Q: The target is a polyketide cyclase / dehydrase and lipid transport protein from Actinomycetes.

Target sequence: MPLVVRTISLPVPAARAWDLIGDFAAVDRWMPGIDRLELRGGPPGTPEVERVVHSGGMEFVERLVAVDDAAMRMVYSMPDPPFPIAGHQATLAVTADPGGGCTVSWSARFEADDGVVEAVDEQMGTGAFQVGLDALAKWFDRAGRTS

Starting antibody Fv, numbered sequentially along each chain: VH: QVQLVQSGAEVKKPGSSVKVSCKASGGTSFMPVIGWVRQAPGQGLEWVGSVITVFGIANYARKFQGRVTITADKSSNIAYMELTSLRFEDTAVYYCARHVSENEPDEDTVEYSFKEVWGQGTTVTVSS VL: QSALTQPPSASGSPGQSVTISCTGTYNDFGDYNYVSWYQQHAGKVPKLMIFEDSYRPSGVPDRFSGSKSGNTASLTVSGLQAEDEADYYCSSSNGRTFTQVFGGGTKLTVL

Predicted structure:
């Protein structure tokens, strides 16, 4: 089963990073490239809620599977992805580092034909996950300068 | 800034084929989609087809099904539209276009931004 | 697949409001379909004025507004100005299949 993973180290405590990214309903607060965000299907932040992410003329429906604030971990899926994939499940997690910073990990597992996996890794891993993680570094760097 | 630059004007005979290129430069976006739209002289806009560039997944207007092929070369950031069995009524300006999402959130603000970038157009003239 | 229906022309005087209609079928305006409006001045490439039924791209004045109800979308231009004289096209696009259909266009004249 293919796995796409991207990580970044941040010079902030893990709880600080989680306060920003752990809100499933507010991904547009930190993730660049979102034109519009809609919520449907339940109270924000609870399993079964869906976020409809509009980006680049495309619609990505993502369903919250689980959130564990104590573990700083979130799992979501795309029930009908615009990629040639099936069985998608993604995880966003924060781990405290020795010495006071944190590591953010954004990953996804899915089913795909072998010929498609590299393109999915490039788009999902590089084009979405890495872009978002790099933006987090900028977000906290700018916040540190202005506080 | 994202820019789309198209290949130059073409004069073609009926029954031949034309392949128009559209090169994207600047910017990054997740899963770029290139759309192709044409406009015959004095007429309205008409969608020809679109492609999800990184997967080569294309959809075409029914009118062009069987005569059009839309492809992309992600290594060069060039999309192509090829129209075969040309007719006089295929004389038009052919445009490529893509959506661009331009926002960078920060601690205190969320700004939504959406832009659509069009190529300059490629005039295709079908003449005997 | 049919074009969306627009009136061929519309007109208004400076400072007035004009509304341009765009009518399609249920399949043109169903789930996952979103209406856009384009302005095209003579000899220029089209410019997106409204996306996803009612949202304005950055830099488009708020006197341009869009709405959709049932199988009809509308573009309203308030505070009409001379530079608003152009051709206006609606389109419906599907955010999952990336298919699109345009209306026939409306020539807006500012009197």
């Amino acid at each position: 089963m293919p796995l796409v993973v991207r990580t970044i180290s941040l010079p902030v405590p893990a709880a600080r990073a989680w306060d920003l990214i752990g809100d499933f309903a507010a991904v547009d607060r930190w993730m660049p490239g979102i034109d519009r965000l809609e919520l449907r299907g339940g109270p924000p932040g609870t399993p079964e809620v869906e976020r409809v992410v509009h980006s680049g003329g495309m619609e990505f429906v993502e369903r919250l599977v689980a959130v564990d604030d104590a573990a700083m971990r979130m799992v979501y899926s795309m029930p009908d992805p615009p990629f040639p994939i099936a069985g998608h499940q993604a995880t966003l997690a924060v781990t405290a580092d020795p010495g006071g910073g944190c590591t953010v990990s954004w990953s996804a597992r899915f089913e795909a034909d072998d010929g498609v996996v590299e393109a999915v890794d490039e788009q999902m891993g590089t084009g979405a996950f890495q872009v978002g993680l790099d933006a987090l570094a900028k977000w906290f760097d700018r916040a540190g300068r202005t506080s | 800034q994202v820019q789309l630059v198209q290949s130059g004007a073409e004069v073609k005979k009926p029954g031949s084929s034309v392949k128009v290129s559209c090169k994207a430069s600047g910017g990054t976006s997740f899963m770029p989609v290139i759309g192709w739209v044409r406009q015959a002289p004095g007429q309205g806009l008409e969608w020809v087809g679109s492609v999800i560039t990184v997967f080569g997944i294309a959809n075409y207007a029914r009118k062009f099904q069987g005569r059009v092929t839309i492809t992309a070369d992600k290594s060069s950031n060039i999309a192509y539209m090829e129209l075969t069995s040309l007719r006089f009524e295929d004389t038009a300006v052919y445009y490529c276009a893509r959506h661009v999402s331009e926002n960078e959130p920060d601690e205190d603000t969320v700004e939504y931004s959406f832009k659509e970038v069009w190529g300059q157009g490629t005039t295709v003239t079908v003449s005997s | 697949q049919s074009a969306l229906t627009q009136p061929p022309s519309a007109s208004g005087s400076p400072g007035q409001s004009v509304t341009i209609s765009c009518t399609g079928t249920y399949n043109d305006f169903g789930d996952y379909n979103y209406v856009s409006w384009y302005q095209q001045h003579a000899g220029k490439v089209p410019k997106l004025m409204i996306f996803e039924d009612s949202y304005r791209p950055s830099g488009v004045p708020d006197r341009f507004s869009g709405s959709k109800s049932g199988n009809t979308a509308s573009l309203t231009v308030s505070g009409l100005q001379a530079e608003d004289e152009a051709d206006y096209y609606c389109s419906s696009s599907n955010g999952r299949t990336f298919t699109q259909v345009f209306g026939g266009g409306t020539k807006l004249t500012v009197l």

A: Every structure and outcome here is a prediction, untested by experiment.

Q: What does heavy-chain F114D, in CDR-H3, do?

A: It is predicted to be beneficial and becomes the running best. Like the phenylalanine, the aspartate lies against target Asp35, now pairing like charges. However, neighbouring heavy-chain Ser113 gains a backbone hydrogen bond to that same residue, so a better-seated loop may outweigh the repulsion.

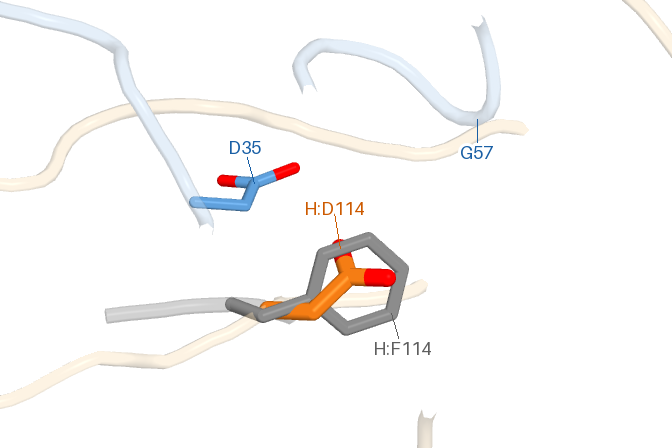
Heavy-chain F114D near target Asp35 and Gly57, with the old side chain gray, the new one orange and target residues blue. Throughout, dashed lines are the polar contacts of just the one model drawn; the description keeps to bonds found in a majority of the models.

Q: And S113H, next door on the heavy chain?

A: The prediction is neutral, so serine stays. The backbone bond to target Asp35 goes, as do several contacts of heavy-chain Tyr112. A new salt bridge from heavy-chain Lys115 to target Asp35 may compensate.

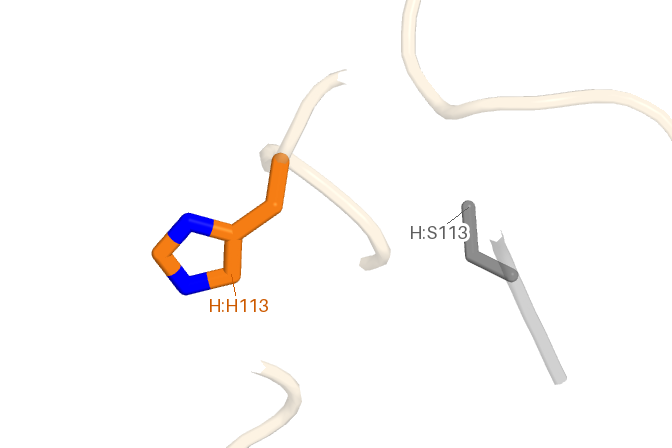
Heavy-chain S113H, with the old binder laid onto the new pose.

Q: What about heavy-chain N103F, also in CDR-H3?

A: It is predicted to be strongly deleterious. Asparagine hydrogen-bonds to the backbone of target Gly33 and Ile34, whereas phenylalanine only rests against target Pro32. Heavy-chain Pro105 also loses most of its packing, suggesting that the ring unseats this stretch of loop.

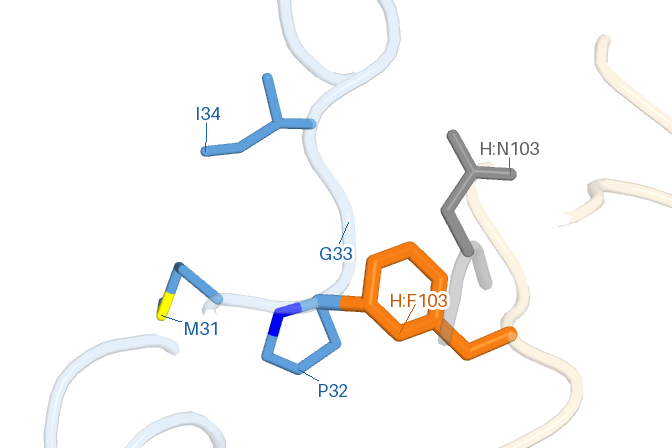
Heavy-chain N103F near target Pro32, Gly33 and Ile34, with the old binder laid onto the new pose.

Q: How does heavy-chain S101Y fare in that loop?

A: This mutation is also predicted to be strongly deleterious. Serine fits against target Gly33 and hydrogen-bonds to target Asp35, Ser55 and the Gly56 backbone. The tyrosine cannot be placed reliably, so crowding of this polar niche is only a guess.

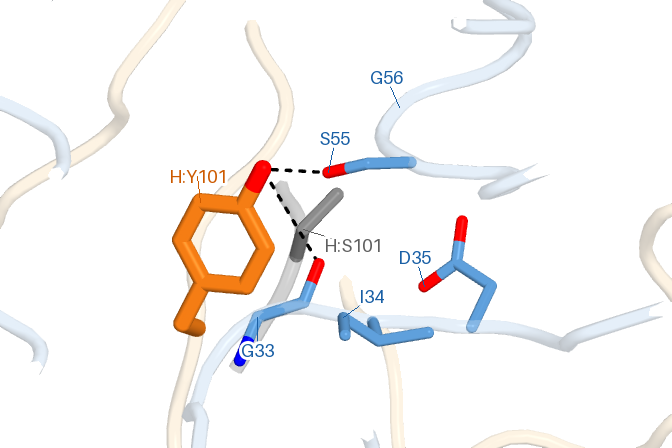
Heavy-chain S101Y near target Gly33, Asp35, Ser55 and Gly56.

Q: What happens with heavy-chain S113K?

A: It comes out neutral in the prediction and is not kept. As with histidine, the backbone bond to target Asp35 and several heavy-chain Tyr112 contacts give way to a salt bridge from heavy-chain Lys115. The two arrangements appear roughly equivalent.

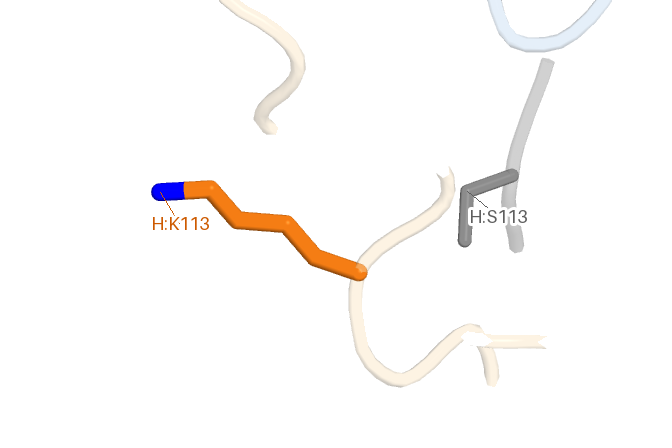
Heavy-chain S113K, with the old binder laid onto the new pose.

Q: And light-chain Y32R, in CDR-L1?

A: Predicted to be beneficial, it joins the running best. Tyrosine only grazes target Arg40 and Glu59, while arginine lies along that glutamate and forms a salt bridge with it. The pairing seems worth the cost of approaching the target's positive Arg40.

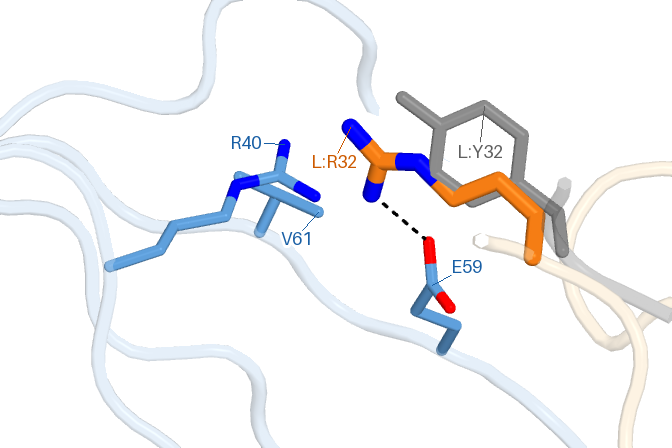
Light-chain Y32R near target Arg40, Glu59 and Val61.

Q: What does light-chain Y34T do in the same loop?

A: Its predicted effect is neutral, leaving the running best unchanged. Tyrosine sits against target His54 and hydrogen-bonds to target Glu59; the shorter threonine scarcely reaches target Arg36 and His54. The tyrosine's contacts appear dispensable.

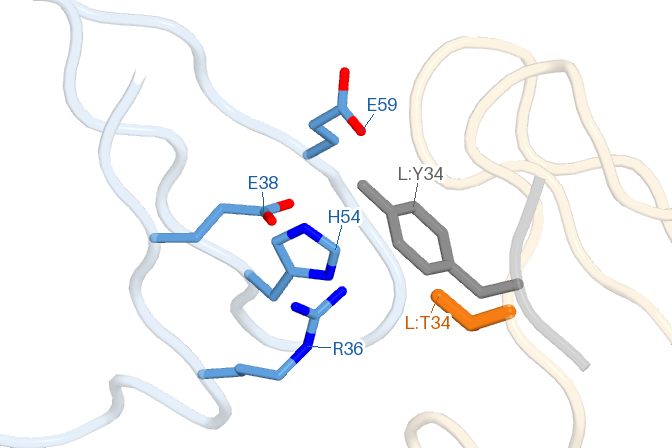
Light-chain Y34T near target Arg36, Glu38, His54 and Glu59.

Q: Suppose heavy-chain Y112R, in CDR-H3, comes with light-chain Y34T and the light-chain framework mutation F51S?

A: The combination is predicted to be beneficial, and all three are carried forward. Heavy-chain Tyr112 spreads over target Asp35, Arg36 and Leu37 and hydrogen-bonds to target Asp28. Its replacement lies against target Asp35 and bonds to its backbone, which may suit that acidic spot despite target Arg36 nearby.

Light-chain Thr34 again gives up the tyrosine's contacts, light-chain Ser51 loses a faint touch on target Asp35, and light-chain Glu52 lets go of target His54. No single mutation can be given the credit.

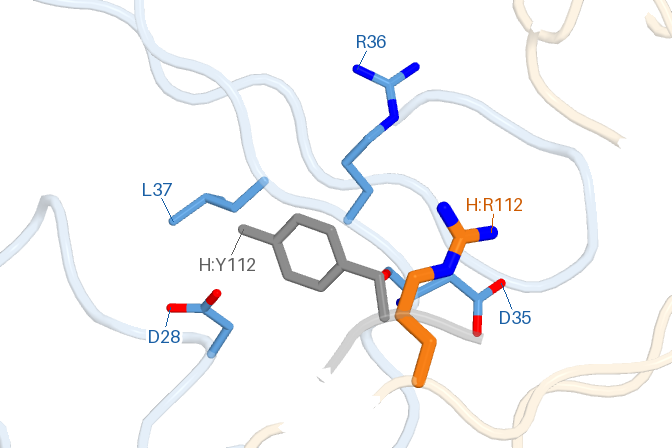
Heavy-chain Y112R near target Asp28, Asp35, Arg36 and Leu37.

Q: What about heavy-chain S101G?

A: A strongly deleterious effect is predicted. Glycine keeps none of serine's contacts with target Gly33, Asp35 and Gly56, and heavy-chain Asn103 loses its backbone bond to target Gly33. Removing the hydroxyl and adding flexibility probably loosens the loop.

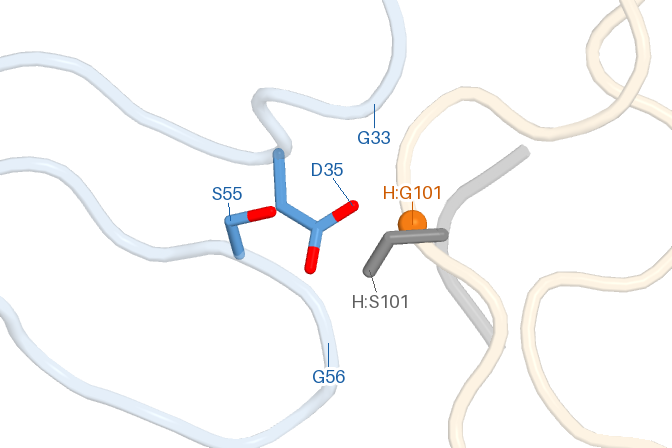
Heavy-chain S101G near target Gly33, Asp35, Ser55 and Gly56.

Q: How does heavy-chain R112H do together with light-chain R32I and, in CDR-L3, R96Y?

A: This variant is predicted to be deleterious. The histidine loses the bond to the target's Asp35 backbone, and isoleucine cannot keep the salt bridge to target Glu59. The tyrosine trades a salt bridge with target Asp80 for hydrogen bonds and packing. Removing three positive charges beside acidic residues is a plausible cause, though their shares cannot be separated.

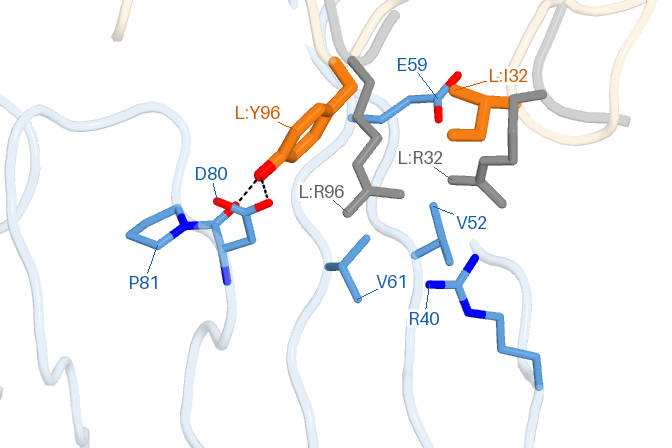
Light-chain R96Y and R32I near target Arg40, Glu59 and Asp80.

Q: And heavy-chain S101N?

A: It is predicted to be deleterious, though less so than glycine or tyrosine. Asparagine still meets target Gly33 and hydrogen-bonds to target Asp35, but misses the target's Gly56 backbone. It seems to do only part of serine's job.

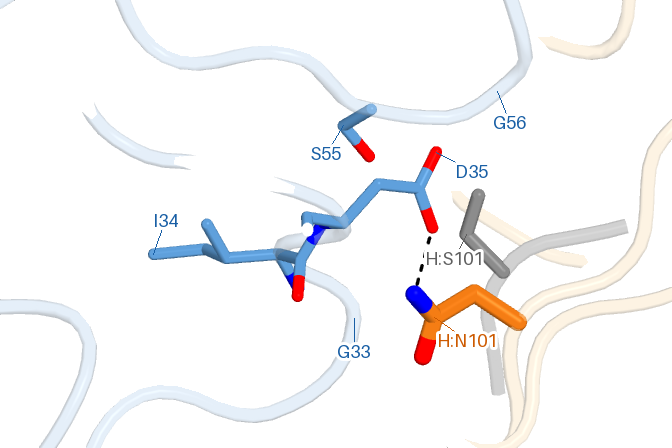
Heavy-chain S101N near target Gly33, Asp35, Ser55 and Gly56.

Q: What does heavy-chain S101W give?

A: The prediction is strongly deleterious. Tryptophan leans on target Pro32 and Gly33 without any of serine's hydrogen bonds, and heavy-chain Asn103 loses its bonds to the target backbone. Taken together, the substitutions suggest that this position needs both small size and a hydrogen-bonding group.

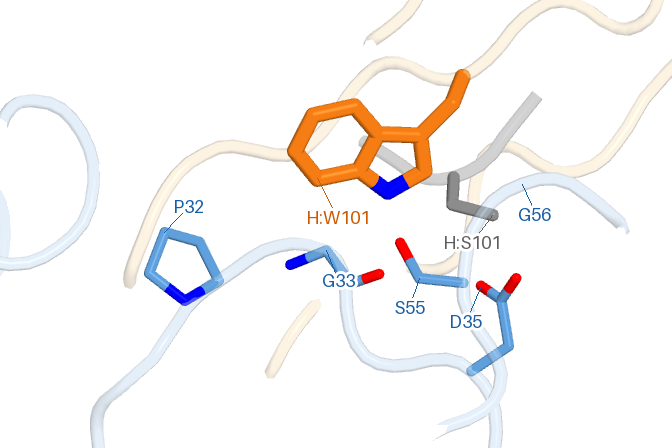
Heavy-chain S101W near target Pro32, Gly33, Asp35 and Gly56.

Q: What about heavy-chain M31P, in CDR-H1?

A: Proline there is predicted to be strongly deleterious. Methionine nestles against target Phe60, Pro82, Phe83 and Gln123, and its backbone hydrogen-bonds to that glutamine. Proline holds no lasting contact, probably because it is too short for this largely hydrophobic patch and constrains the backbone.

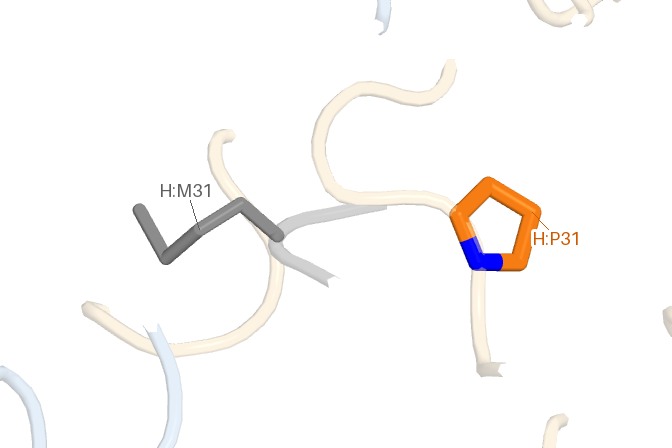
Heavy-chain M31P, with the old binder laid onto the new pose.

Q: Take heavy-chain S29A in CDR-H1, heavy-chain P105M in CDR-H3 and light-chain G95L in CDR-L3. What happens?

A: Together they are predicted to be strongly deleterious. Heavy-chain position 29 merely brushes target Gln123 either way. Methionine loses the proline's seat on target Arg29, Trp30, Met31 and Pro32. Leucine touches target His54, Gly57 and Glu59 but forfeits glycine's backbone bond to that glutamate. Proline and glycine both shape loops, so either replacement could be responsible.

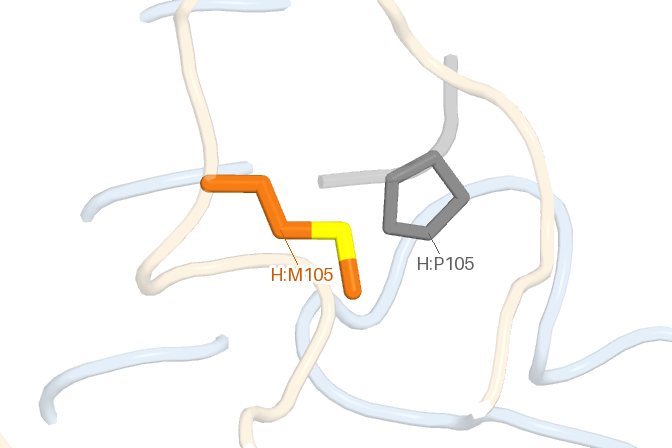
Heavy-chain P105M, with the old binder laid onto the new pose.

Q: And heavy-chain F30L, F55R and R112T, one in each heavy-chain CDR?

A: This set, too, is predicted to be strongly deleterious. In the running best, heavy-chain Phe30 contacts target Phe60, Phe83, Gln123, Gly127 and Ala128. Heavy-chain Phe55 covers target Phe83, Pro84, Ala119 and Val120, and heavy-chain Arg112 holds target Asp35. None of the replacements has a dependable modelled position, so contacts cannot explain the result. A charge on such a nonpolar surface is one possible cause.

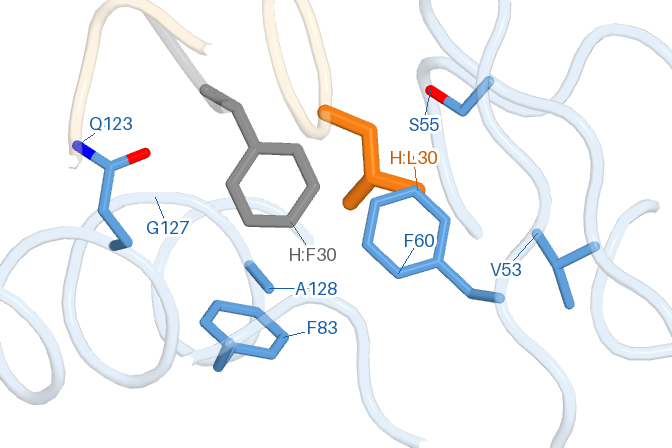
Heavy-chain F30L near target Phe60, Phe83 and Gln123, with the variant laid onto the earlier design's pose.

Q: What does the light-chain reversal T34Y do?

A: It is predicted to be neutral, so threonine stays. Where threonine just skims target Arg36, tyrosine meets target His54 and hydrogen-bonds to target Glu38 and Glu59. The swap makes little difference in either direction, showing that extra contacts need not improve a design.

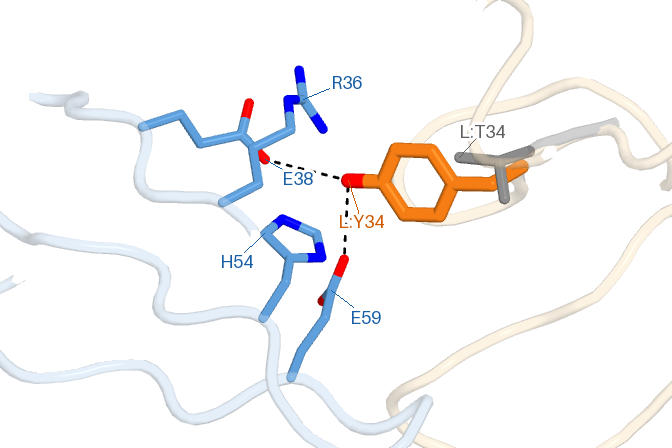
Light-chain T34Y near target Arg36, Glu38, His54 and Glu59.

Q: Which design is best overall?

A: The one with heavy-chain Y112R and F114D and light-chain Y32R, Y34T and F51S. Together these are predicted to be strongly beneficial relative to the start, and the interface is modelled with confidence.

Final sequence: VH: QVQLVQSGAEVKKPGSSVKVSCKASGGTSFMPVIGWVRQAPGQGLEWVGSVITVFGIANYARKFQGRVTITADKSSNIAYMELTSLRFEDTAVYYCARHVSENEPDEDTVERSDKEVWGQGTTVTVSS VL: QSALTQPPSASGSPGQSVTISCTGTYNDFGDRNTVSWYQQHAGKVPKLMISEDSYRPSGVPDRFSGSKSGNTASLTVSGLQAEDEADYYCSSSNGRTFTQVFGGGTKLTVL

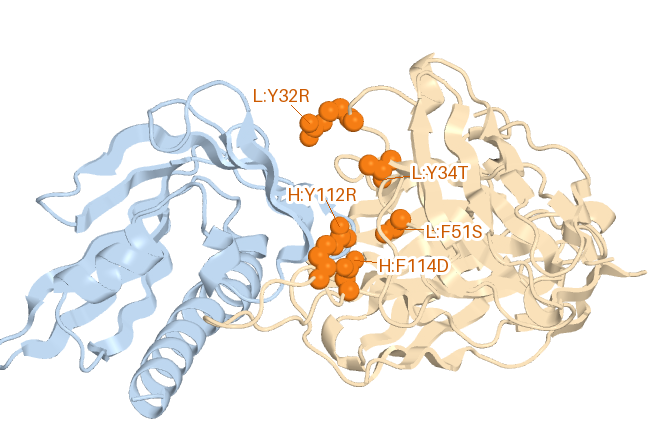
The final complex, with the target pale blue, the binder pale orange and side chains that differ from the start as orange spheres.

Q: What does this target want from a binder?

A: The predictions favor a closely fitted CDR-H3 along target residues 29 to 35. That means a small hydroxyl at heavy-chain Ser101, hydrogen bonds to the target backbone from heavy-chain Asn103, and probably the compact ring of heavy-chain Pro105. Near target Asp35, they prefer aspartate to phenylalanine at heavy-chain position 114, while heavy-chain Arg112 is supported only in combination.

They also favor hydrophobic side chains around target Phe83, supplied by heavy-chain Phe30, Met31 and Phe55, although only the methionine is changed alone. On the light chain, they favor Arg32 pairing with target Glu59 and, less certainly, Arg96 pairing with target Asp80 and Gly95 bonding to the target backbone.

Heavy-chain position 113 and light-chain position 34 tolerate the substitutions tried. The changes to avoid are enlarging or removing the side chain of heavy-chain Ser101, putting a bulky ring at heavy-chain position 103 or proline at heavy-chain position 31, and stripping out the interface arginines together.